# Mutating an antibody Fv against a DUF6894 domain

Target, a DUF6894 domain-containing protein from Alphaproteobacteria: MPHYHLNIYNGHGDTPDAEGRDFPDQAAAHEQAIAGIRSMLSEEALTGAIDLCGRIEIVADDGAIVAVVPFSDAVAIRSPHPPA

Starting antibody Fv: VH: EVQLVESGGGLVQPGGSLRLSCATSGYLSSGYKIHWVRQAPGKGLEWVASIYLKNDHTNYNQRFKGRFTISLDKSKRTAYLQMNSLRAEDTAVYYCASSLTVYFDYWGQGTLVTVSS VL: DIQMTQSPSSLSASVGDRVTITCRASQSPNEYSAMVVHWYQQKPGKAPKVLISYNSDLQSGVPSRFSGSGSGTDFTLTISSLQPEDFATYYCQHWLDNVVTFGQGTKVEIK

Predicted complex (target, then binder):
């Protein structure tokens, strides 16, 4: 099972995942990254803001960055538009 | 605050060897990598090799694997590029650069290597 | 491997002009990663300097006339009002896994 670290980078700095964890595959790590982003955005929304300026980077033990997952990939935003 | 200083460039004959040094100062966390990136006269940038500060894991551009070796002396805070079997096409400015993620945030000023008879 | 192709290879423009440089990736990365591109400025005899990271993040100290955009495989660096100090070569760059790729560069000359 590959071992990955899910490191968070946003406008307030970085939050490294020092220990990491084992995942069945990269798809599972990506799913966890998406879930983590949604959890963080949900908490932020409770205070009246959503800041999509951030990402999770999925890093293997050898330092290879196997994925960049922007916060904007975790959610879909629909804006209202004026009537026709 | 972070500075990278390359040294060891110069004139060398084809088939010769040269070791470049990259002295680092300032704080680089263990998540950083140190790289060599080269640029032939009038040409673009070409990544050569990297070393991961956390565990010394190395990666190479396949064009140079076997001839070039990156290493790190943590006590001297210095990365090295050992270049063997040099050819005229290896003539370039060699930059030391650092990265935390997927772009190069700090660069040295480069050291010129000239491979010529 | 992903190839990064810049267009144009060179351009000549007047002070005050809007300049657009494009960078195209030959393919998307794997389905679990976004495509992100970084932009560098290099003046003659100097090391490159990162201007924009992650498609659009302007680096500290970089003038606001520089901006980046793009998605998918097509990315753009824009200089909204060209200044004399913007004479330089600009590079795009992509990196995933252990593969670091630069575009071939775009030389910007002031008329």

HC and LC mark the antibody's heavy and light chains, and unmarked residues belong to the target. Numbering is sequential along each chain. All structures and binding changes here are computed, and none has been confirmed by measurement.

The site centers on a target loop, Asp61 to Ile65, and the strand that follows, Val66 to Pro70. The HC meets the loop and the nearby strand residues Tyr9 and Glu57. The LC runs along Ile65 to Pro70 and reaches Arg55, Glu57 and a helix bearing Gln26, Ala27 and His30. Each design is built on the template, the best sequence so far, and compared with it.

## 1. HC Tyr52 and LC Asp97

This design has asparagine in place of HC Tyr52 (CDR-H2) and tyrosine in place of LC Asp97 (CDR-L3). HC Tyr52 rests against Asp62 and Gly63, while LC Asp97 shares a backbone hydrogen bond with Ile65. Versus the template, the design is predicted to bind far worse. It has no reliable pose, and this design alone cannot divide the blame between the mutations.

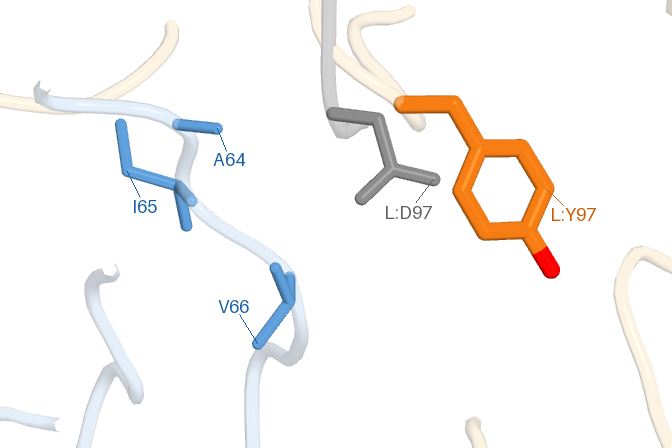
Tyrosine in place of LC Asp97, laid onto the template's pose near Ala64, Ile65 and Val66, with the old side chain gray, the new one orange and the target blue. Dashes in these pictures mark polar contacts in a single prediction; the description keeps to bonds found in a majority of the models.

## 2. HC Asn55

Glycine goes in place of HC Asn55, a CDR-H2 residue hydrogen-bonded to the backbone of Asp61. With glycine included, the binder is expected to fall far short of the template. Its placement becomes uncertain. Glycine has no side chain to make that bond and may also loosen the CDR.

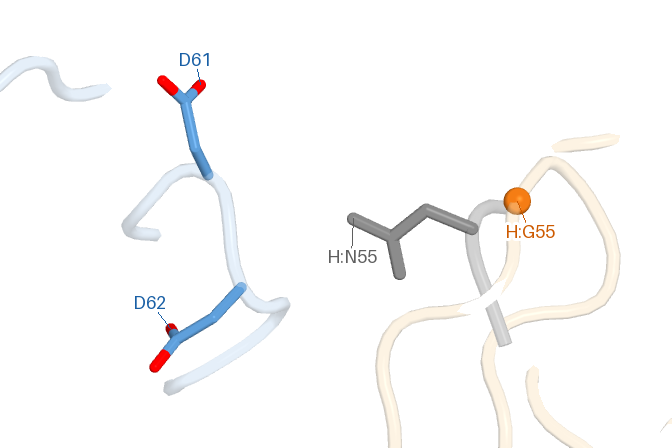
Glycine in place of HC Asn55, with Asp61 and Asp62.

## 3. LC Ser33 and LC Asp97

The mutations are lysine in place of LC Ser33 (CDR-L1) and asparagine in place of LC Asp97. The serine touches Ala67 and hydrogen-bonds to the Val68 backbone, and the aspartate pairs with the Ile65 backbone. Predicted binding goes down sharply, and no dependable pose emerges. Lysine may be too long to sit so near the strand, though either mutation could be responsible.

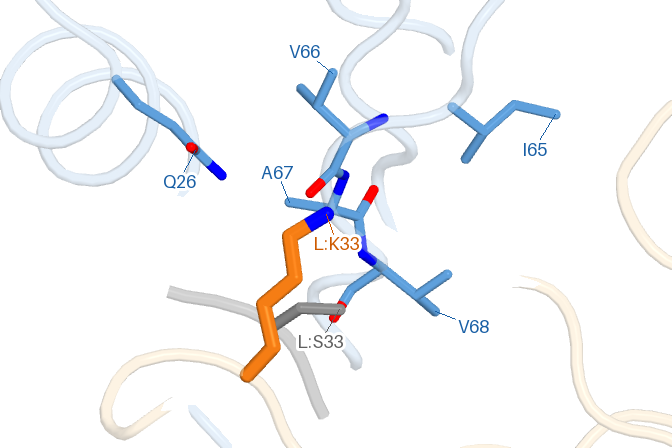
Lysine in place of LC Ser33, laid onto the template's pose near Val66, Ala67 and Val68.

## 4. HC Tyr52

Here asparagine in place of HC Tyr52, the ring against Asp62 and Gly63, is examined alone. Computed binding is greatly diminished, again without a settled pose, so this mutation would suffice to explain design 1. Glycine leaves the target's backbone exposed, and a broad ring probably covers it better than a small amide can.

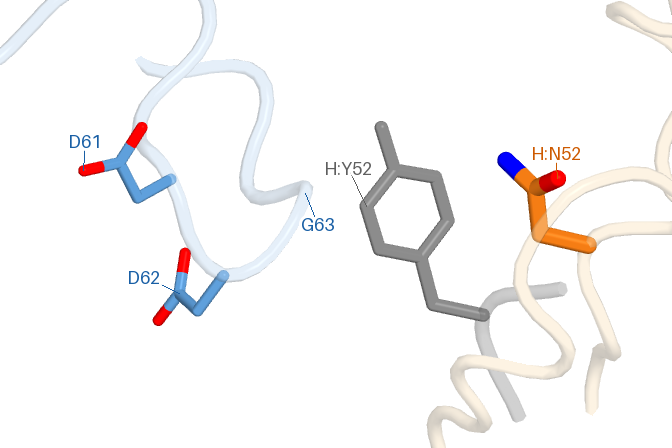
Asparagine in place of HC Tyr52, with Asp61, Asp62 and Gly63.

## 5. LC Tyr54

This design puts asparagine in place of LC Tyr54 (CDR-L2), which hydrogen-bonds to Arg55 and Glu57 and lies against Arg55 and Val68. Compared with the template, it binds far worse in the prediction. The complex is poorly defined. Asparagine can form hydrogen bonds, but probably lacks the reach and flat surface needed here.

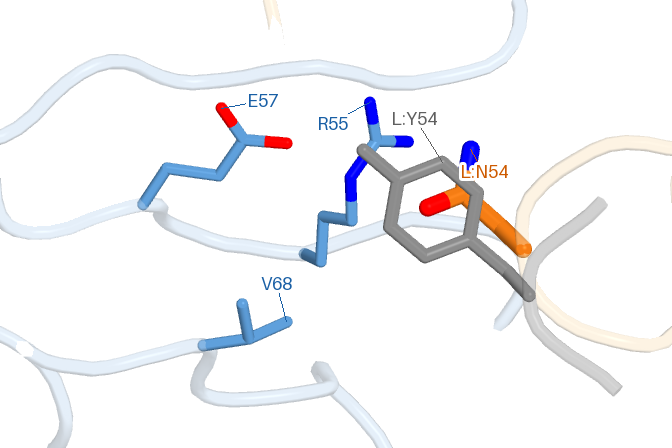
Asparagine in place of LC Tyr54, with Arg55, Glu57 and Val68.

## 6. HC Leu100 and LC Tyr54

Glutamate in place of HC Leu100 (CDR-H3) accompanies tryptophan in place of LC Tyr54. The leucine only grazes Tyr9 and Asp14, while the tyrosine engages Arg55, Glu57 and Val68. As long as both are included, the binder is predicted to trail the template badly. No trustworthy pose results. Glutamate may repel Asp14, and tryptophan lacks tyrosine's hydroxyl, but the effects cannot be separated.

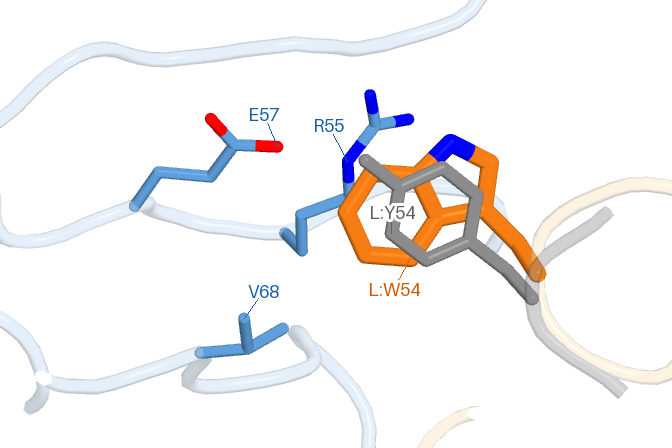
Tryptophan in place of LC Tyr54, with Arg55, Glu57 and Val68.

## 7. HC Leu100

The only mutation is tryptophan in place of HC Leu100, which sits at the fringe of Tyr9 and Asp14. Modelled binding drops steeply, and the antibody cannot be placed with confidence. A rigid, bulky ring may crowd this spot while offering no charge to complement Asp14.

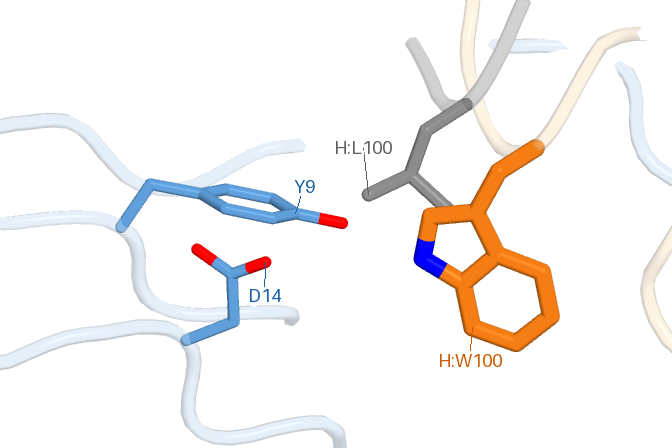
Tryptophan in place of HC Leu100, with Tyr9 and Asp14.

## 8. HC Thr101 and LC Tyr32

Here serine in place of HC Thr101 (CDR-H3) is examined with lysine in place of LC Tyr32 (CDR-L1). The threonine contacts Tyr9 and Glu57, and the tyrosine covers Gln26, Ala27 and His30. Predicted binding is much diminished, and the pose is unresolved. The pair gives up a methyl group and an aromatic face, and either loss could matter.

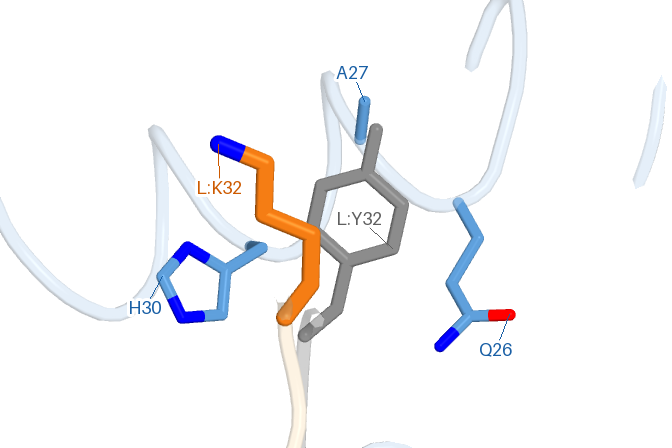
Lysine in place of LC Tyr32, with Gln26, Ala27 and His30.

## 9. LC Asp97

Methionine goes in place of LC Asp97, whose backbone pairs with that of Ile65. Versus the template, this design is computed to bind far worse, with no credible pose. Methionine has the same backbone groups, so that contact does not explain the loss. Aspartate may help shape CDR-L3.

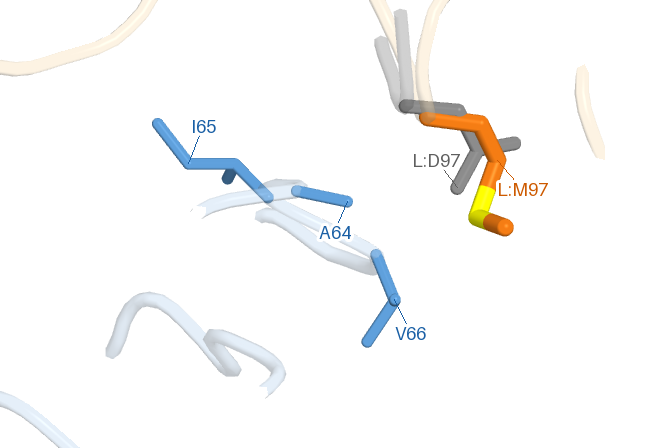
Methionine in place of LC Asp97, with Ala64, Ile65 and Val66.

## 10. LC Ser33

This design has threonine in place of LC Ser33, which meets Ala67 and bonds to the Val68 backbone. With threonine present, the binder is expected to underperform the template by a wide margin. Its position is unclear. The hydroxyl survives, so the likely problem is space: even one added methyl may be too much.

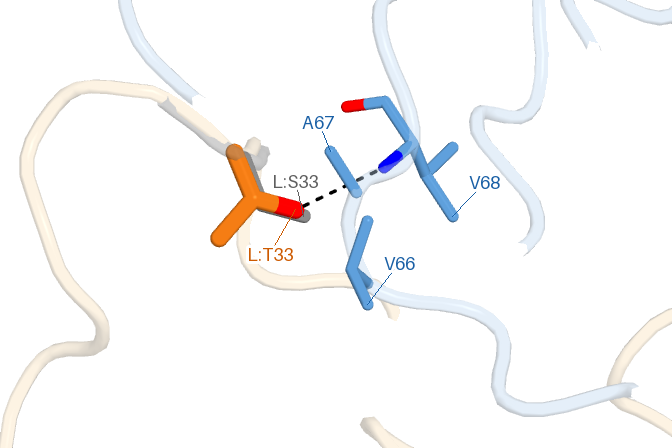
Threonine in place of LC Ser33, with Val66, Ala67 and Val68.

## 11. HC Leu100

Lysine goes in place of HC Leu100, which lightly brushes Tyr9 and Asp14. Predicted binding goes up sharply. The lysine forms a salt bridge with Asp14, turning a marginal contact into a charge pair. A flexible, positive side chain probably suits this acidic spot, consistent with the results for glutamate and tryptophan. This design becomes the template.

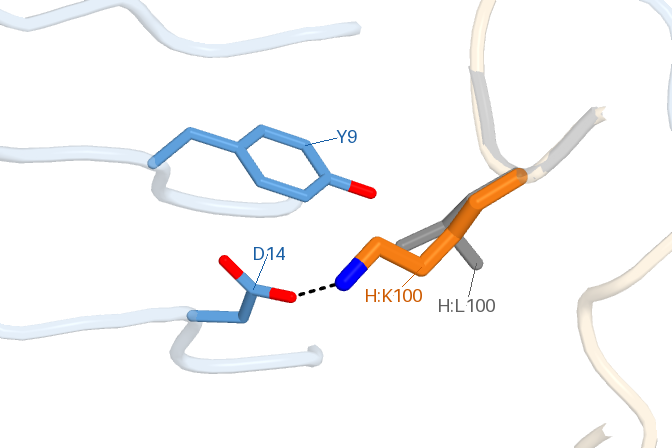
Lysine in place of HC Leu100, with Tyr9 and Asp14.

## 12. LC Leu96

Here tyrosine in place of LC Leu96, a CDR-L3 residue nestled against Val66 and Ala67, is examined. Modelled binding is greatly diminished. The tyrosine keeps Val66 but loses Ala67, while LC Trp95 gains contact with Ile65 and LC Asn98 with Ala64. These additions do not compensate, perhaps because the ring fits the strand poorly and shifts the CDR.

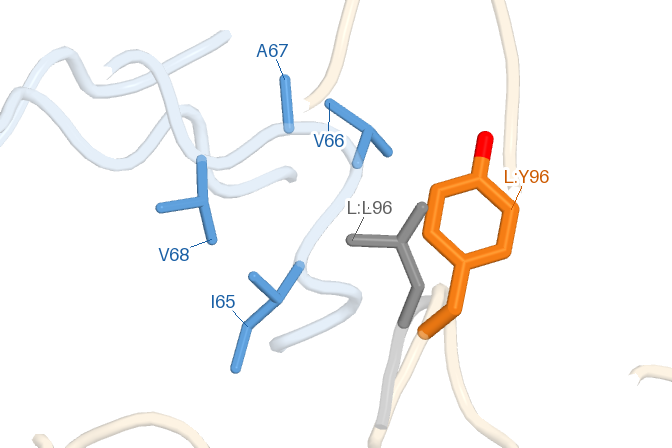
Tyrosine in place of LC Leu96, with Ile65, Val66, Ala67 and Val68.

## 13. LC Trp95

This design carries glycine in place of LC Trp95, a CDR-L3 residue with no lasting target contact. Versus the template, it is predicted to bind better. Glycine makes no steady contact either, but LC Leu96 now also reaches Ile65, and LC Asn98 meets Ala64. Removing the large ring may let the CDR settle against the target. The template now carries HC Lys100 and LC Gly95.

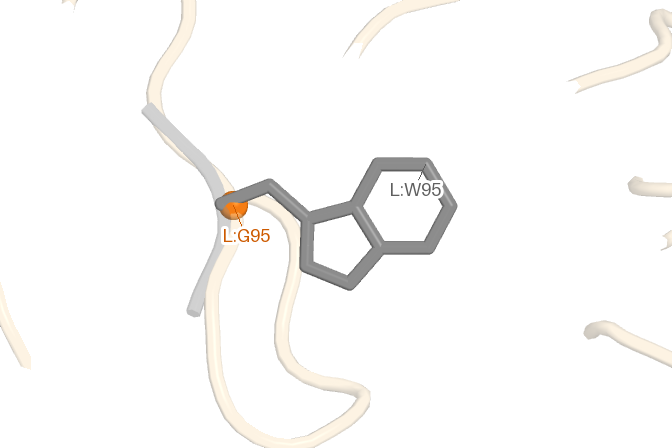
Glycine in place of LC Trp95, with no target residue near enough to draw.

## 14. HC Lys54 and LC Asp97

The mutations are tyrosine in place of HC Lys54 (CDR-H2), which skims His5 and Ala18, and threonine in place of LC Asp97, the backbone partner of Ile65. With both included, the binder is expected to lag far behind the template. The tyrosine finds no steady partner, while the threonine keeps the backbone bond and adds contact with Val66. These contacts leave the loss unexplained, and neither mutation is isolated.

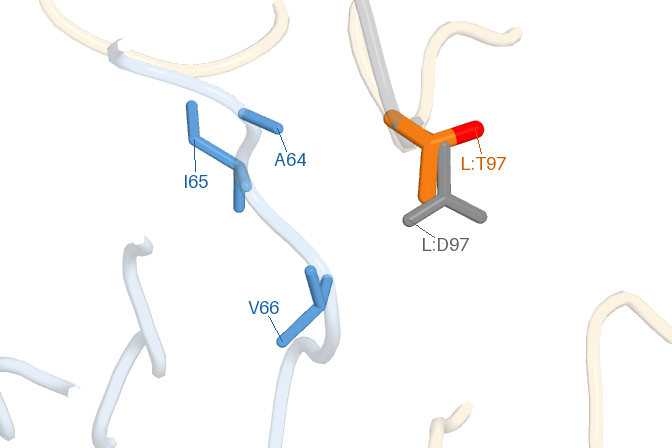
Threonine in place of LC Asp97, with Ala64, Ile65 and Val66.

## 15. LC Leu96

Threonine goes in place of LC Leu96, which now spans Ile65, Val66 and Ala67. Computed binding falls steeply. Threonine retains only a faint contact with Ile65 and seems too short and polar for this hydrophobic patch. Together with the tyrosine result, this suggests that leucine's size and shape both matter.

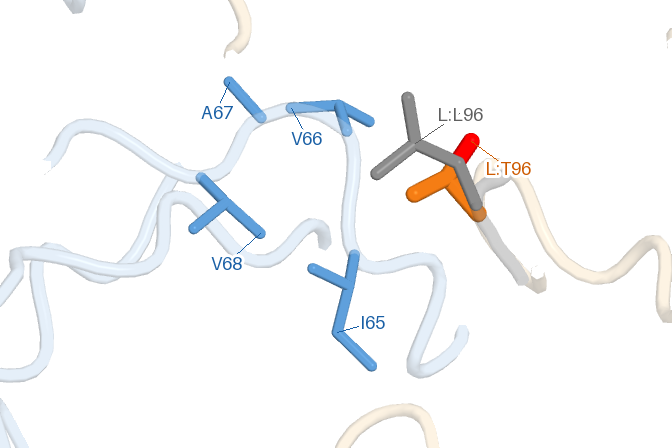
Threonine in place of LC Leu96, with Ile65, Val66, Ala67 and Val68.

## 16. HC Tyr52

Here isoleucine in place of HC Tyr52, which covers Asp62 and Gly63, is examined. Predicted binding is strongly diminished. Isoleucine touches only Gly63. HC Lys33 also stops resting against Gly63, and LC Asn30 loses a hydrogen bond to Gln26. Like asparagine, isoleucine probably cannot replace the ring's broad surface.

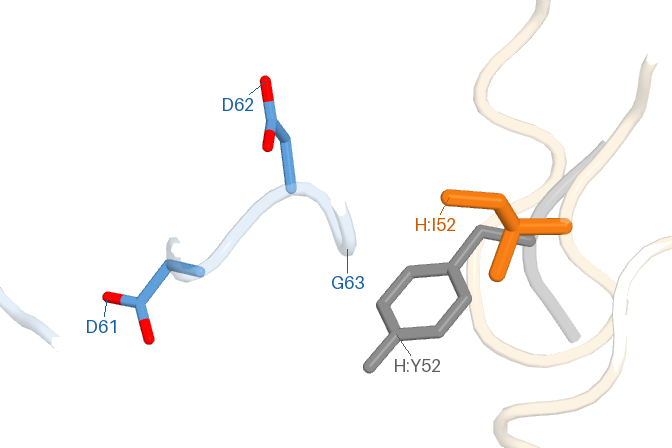
Isoleucine in place of HC Tyr52, with Asp61, Asp62 and Gly63.

## 17. HC Gly31 and HC Val102

This design has aspartate in place of HC Gly31 (CDR-H1), which has no persistent target contact, and threonine in place of HC Val102 (CDR-H3), which leans on Ile65. Versus the template, it is predicted to bind better. The aspartate gains no steady partner, and the threonine, shaped much like valine, still meets Ile65. The contacts do not explain the gain, and neither mutation can be credited alone. Both are kept.

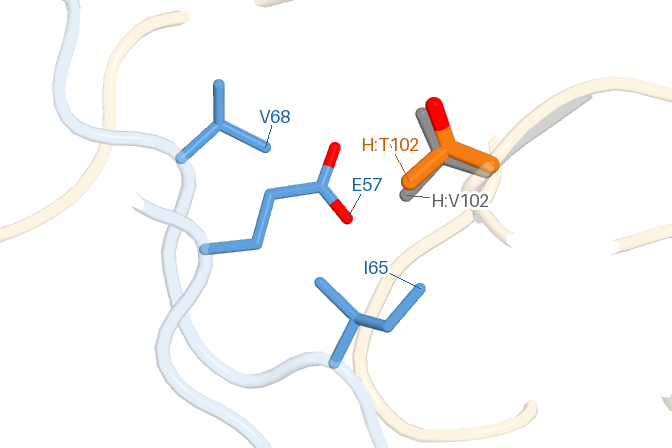
Threonine in place of HC Val102, with Glu57, Ile65 and Val68.

## What the target wants

Design 17 is the best overall, carrying HC Asp31, HC Lys100, HC Thr102 and LC Gly95. It has a confidently modelled interface and is predicted to bind far better than the starting antibody.

Final sequence: VH: EVQLVESGGGLVQPGGSLRLSCATSGYLSSDYKIHWVRQAPGKGLEWVASIYLKNDHTNYNQRFKGRFTISLDKSKRTAYLQMNSLRAEDTAVYYCASSKTTYFDYWGQGTLVTVSS VL: DIQMTQSPSSLSASVGDRVTITCRASQSPNEYSAMVVHWYQQKPGKAPKVLISYNSDLQSGVPSRFSGSGSGTDFTLTISSLQPEDFATYYCQHGLDNVVTFGQGTKVEIK

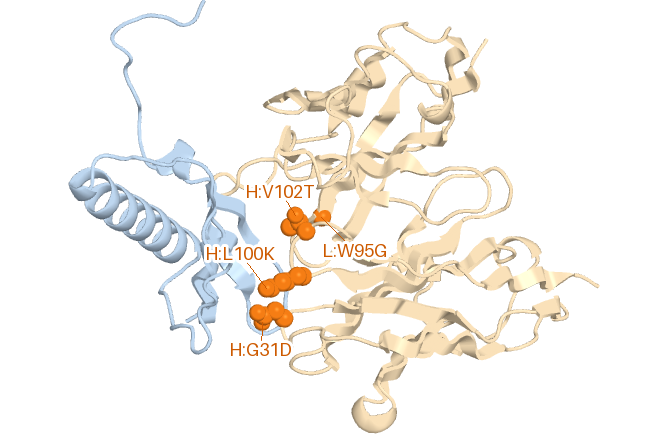
The final complex, with the target pale blue, the binder pale orange and the side chains that differ from the start as orange spheres.

The predictions favor a binder that follows the target's backbone closely. On the loop, HC Asn55 and HC Lys33 hydrogen-bond to the backbones of Asp61 and Gly63, while the ring of HC Tyr52 covers Asp62 and Gly63. Farther along, LC Asp97 and LC Ala34 pair with the backbones of Ile65 and Val68. LC position 33 appears to need serine's small hydroxyl side chain, and LC position 96 a medium-sized aliphatic one against Ile65 and Val66.

Around this core, the predictions favor lysine at HC position 100 for Asp14, and tyrosine at LC position 54 for Arg55 and Glu57. Glycine is preferred over tryptophan at LC position 95, apparently through its effect on neighboring residues. HC Asp31 and HC Thr102 are supported only as a pair. LC Tyr32 and HC Thr101 seem worth keeping, though they are only changed together.

The predictions argue against shrinking the tyrosines at HC 52 and LC 54, removing the HC Asn55 side chain, adding bulk at LC 33 or a large ring at HC 100, and replacing LC Leu96 or LC Asp97.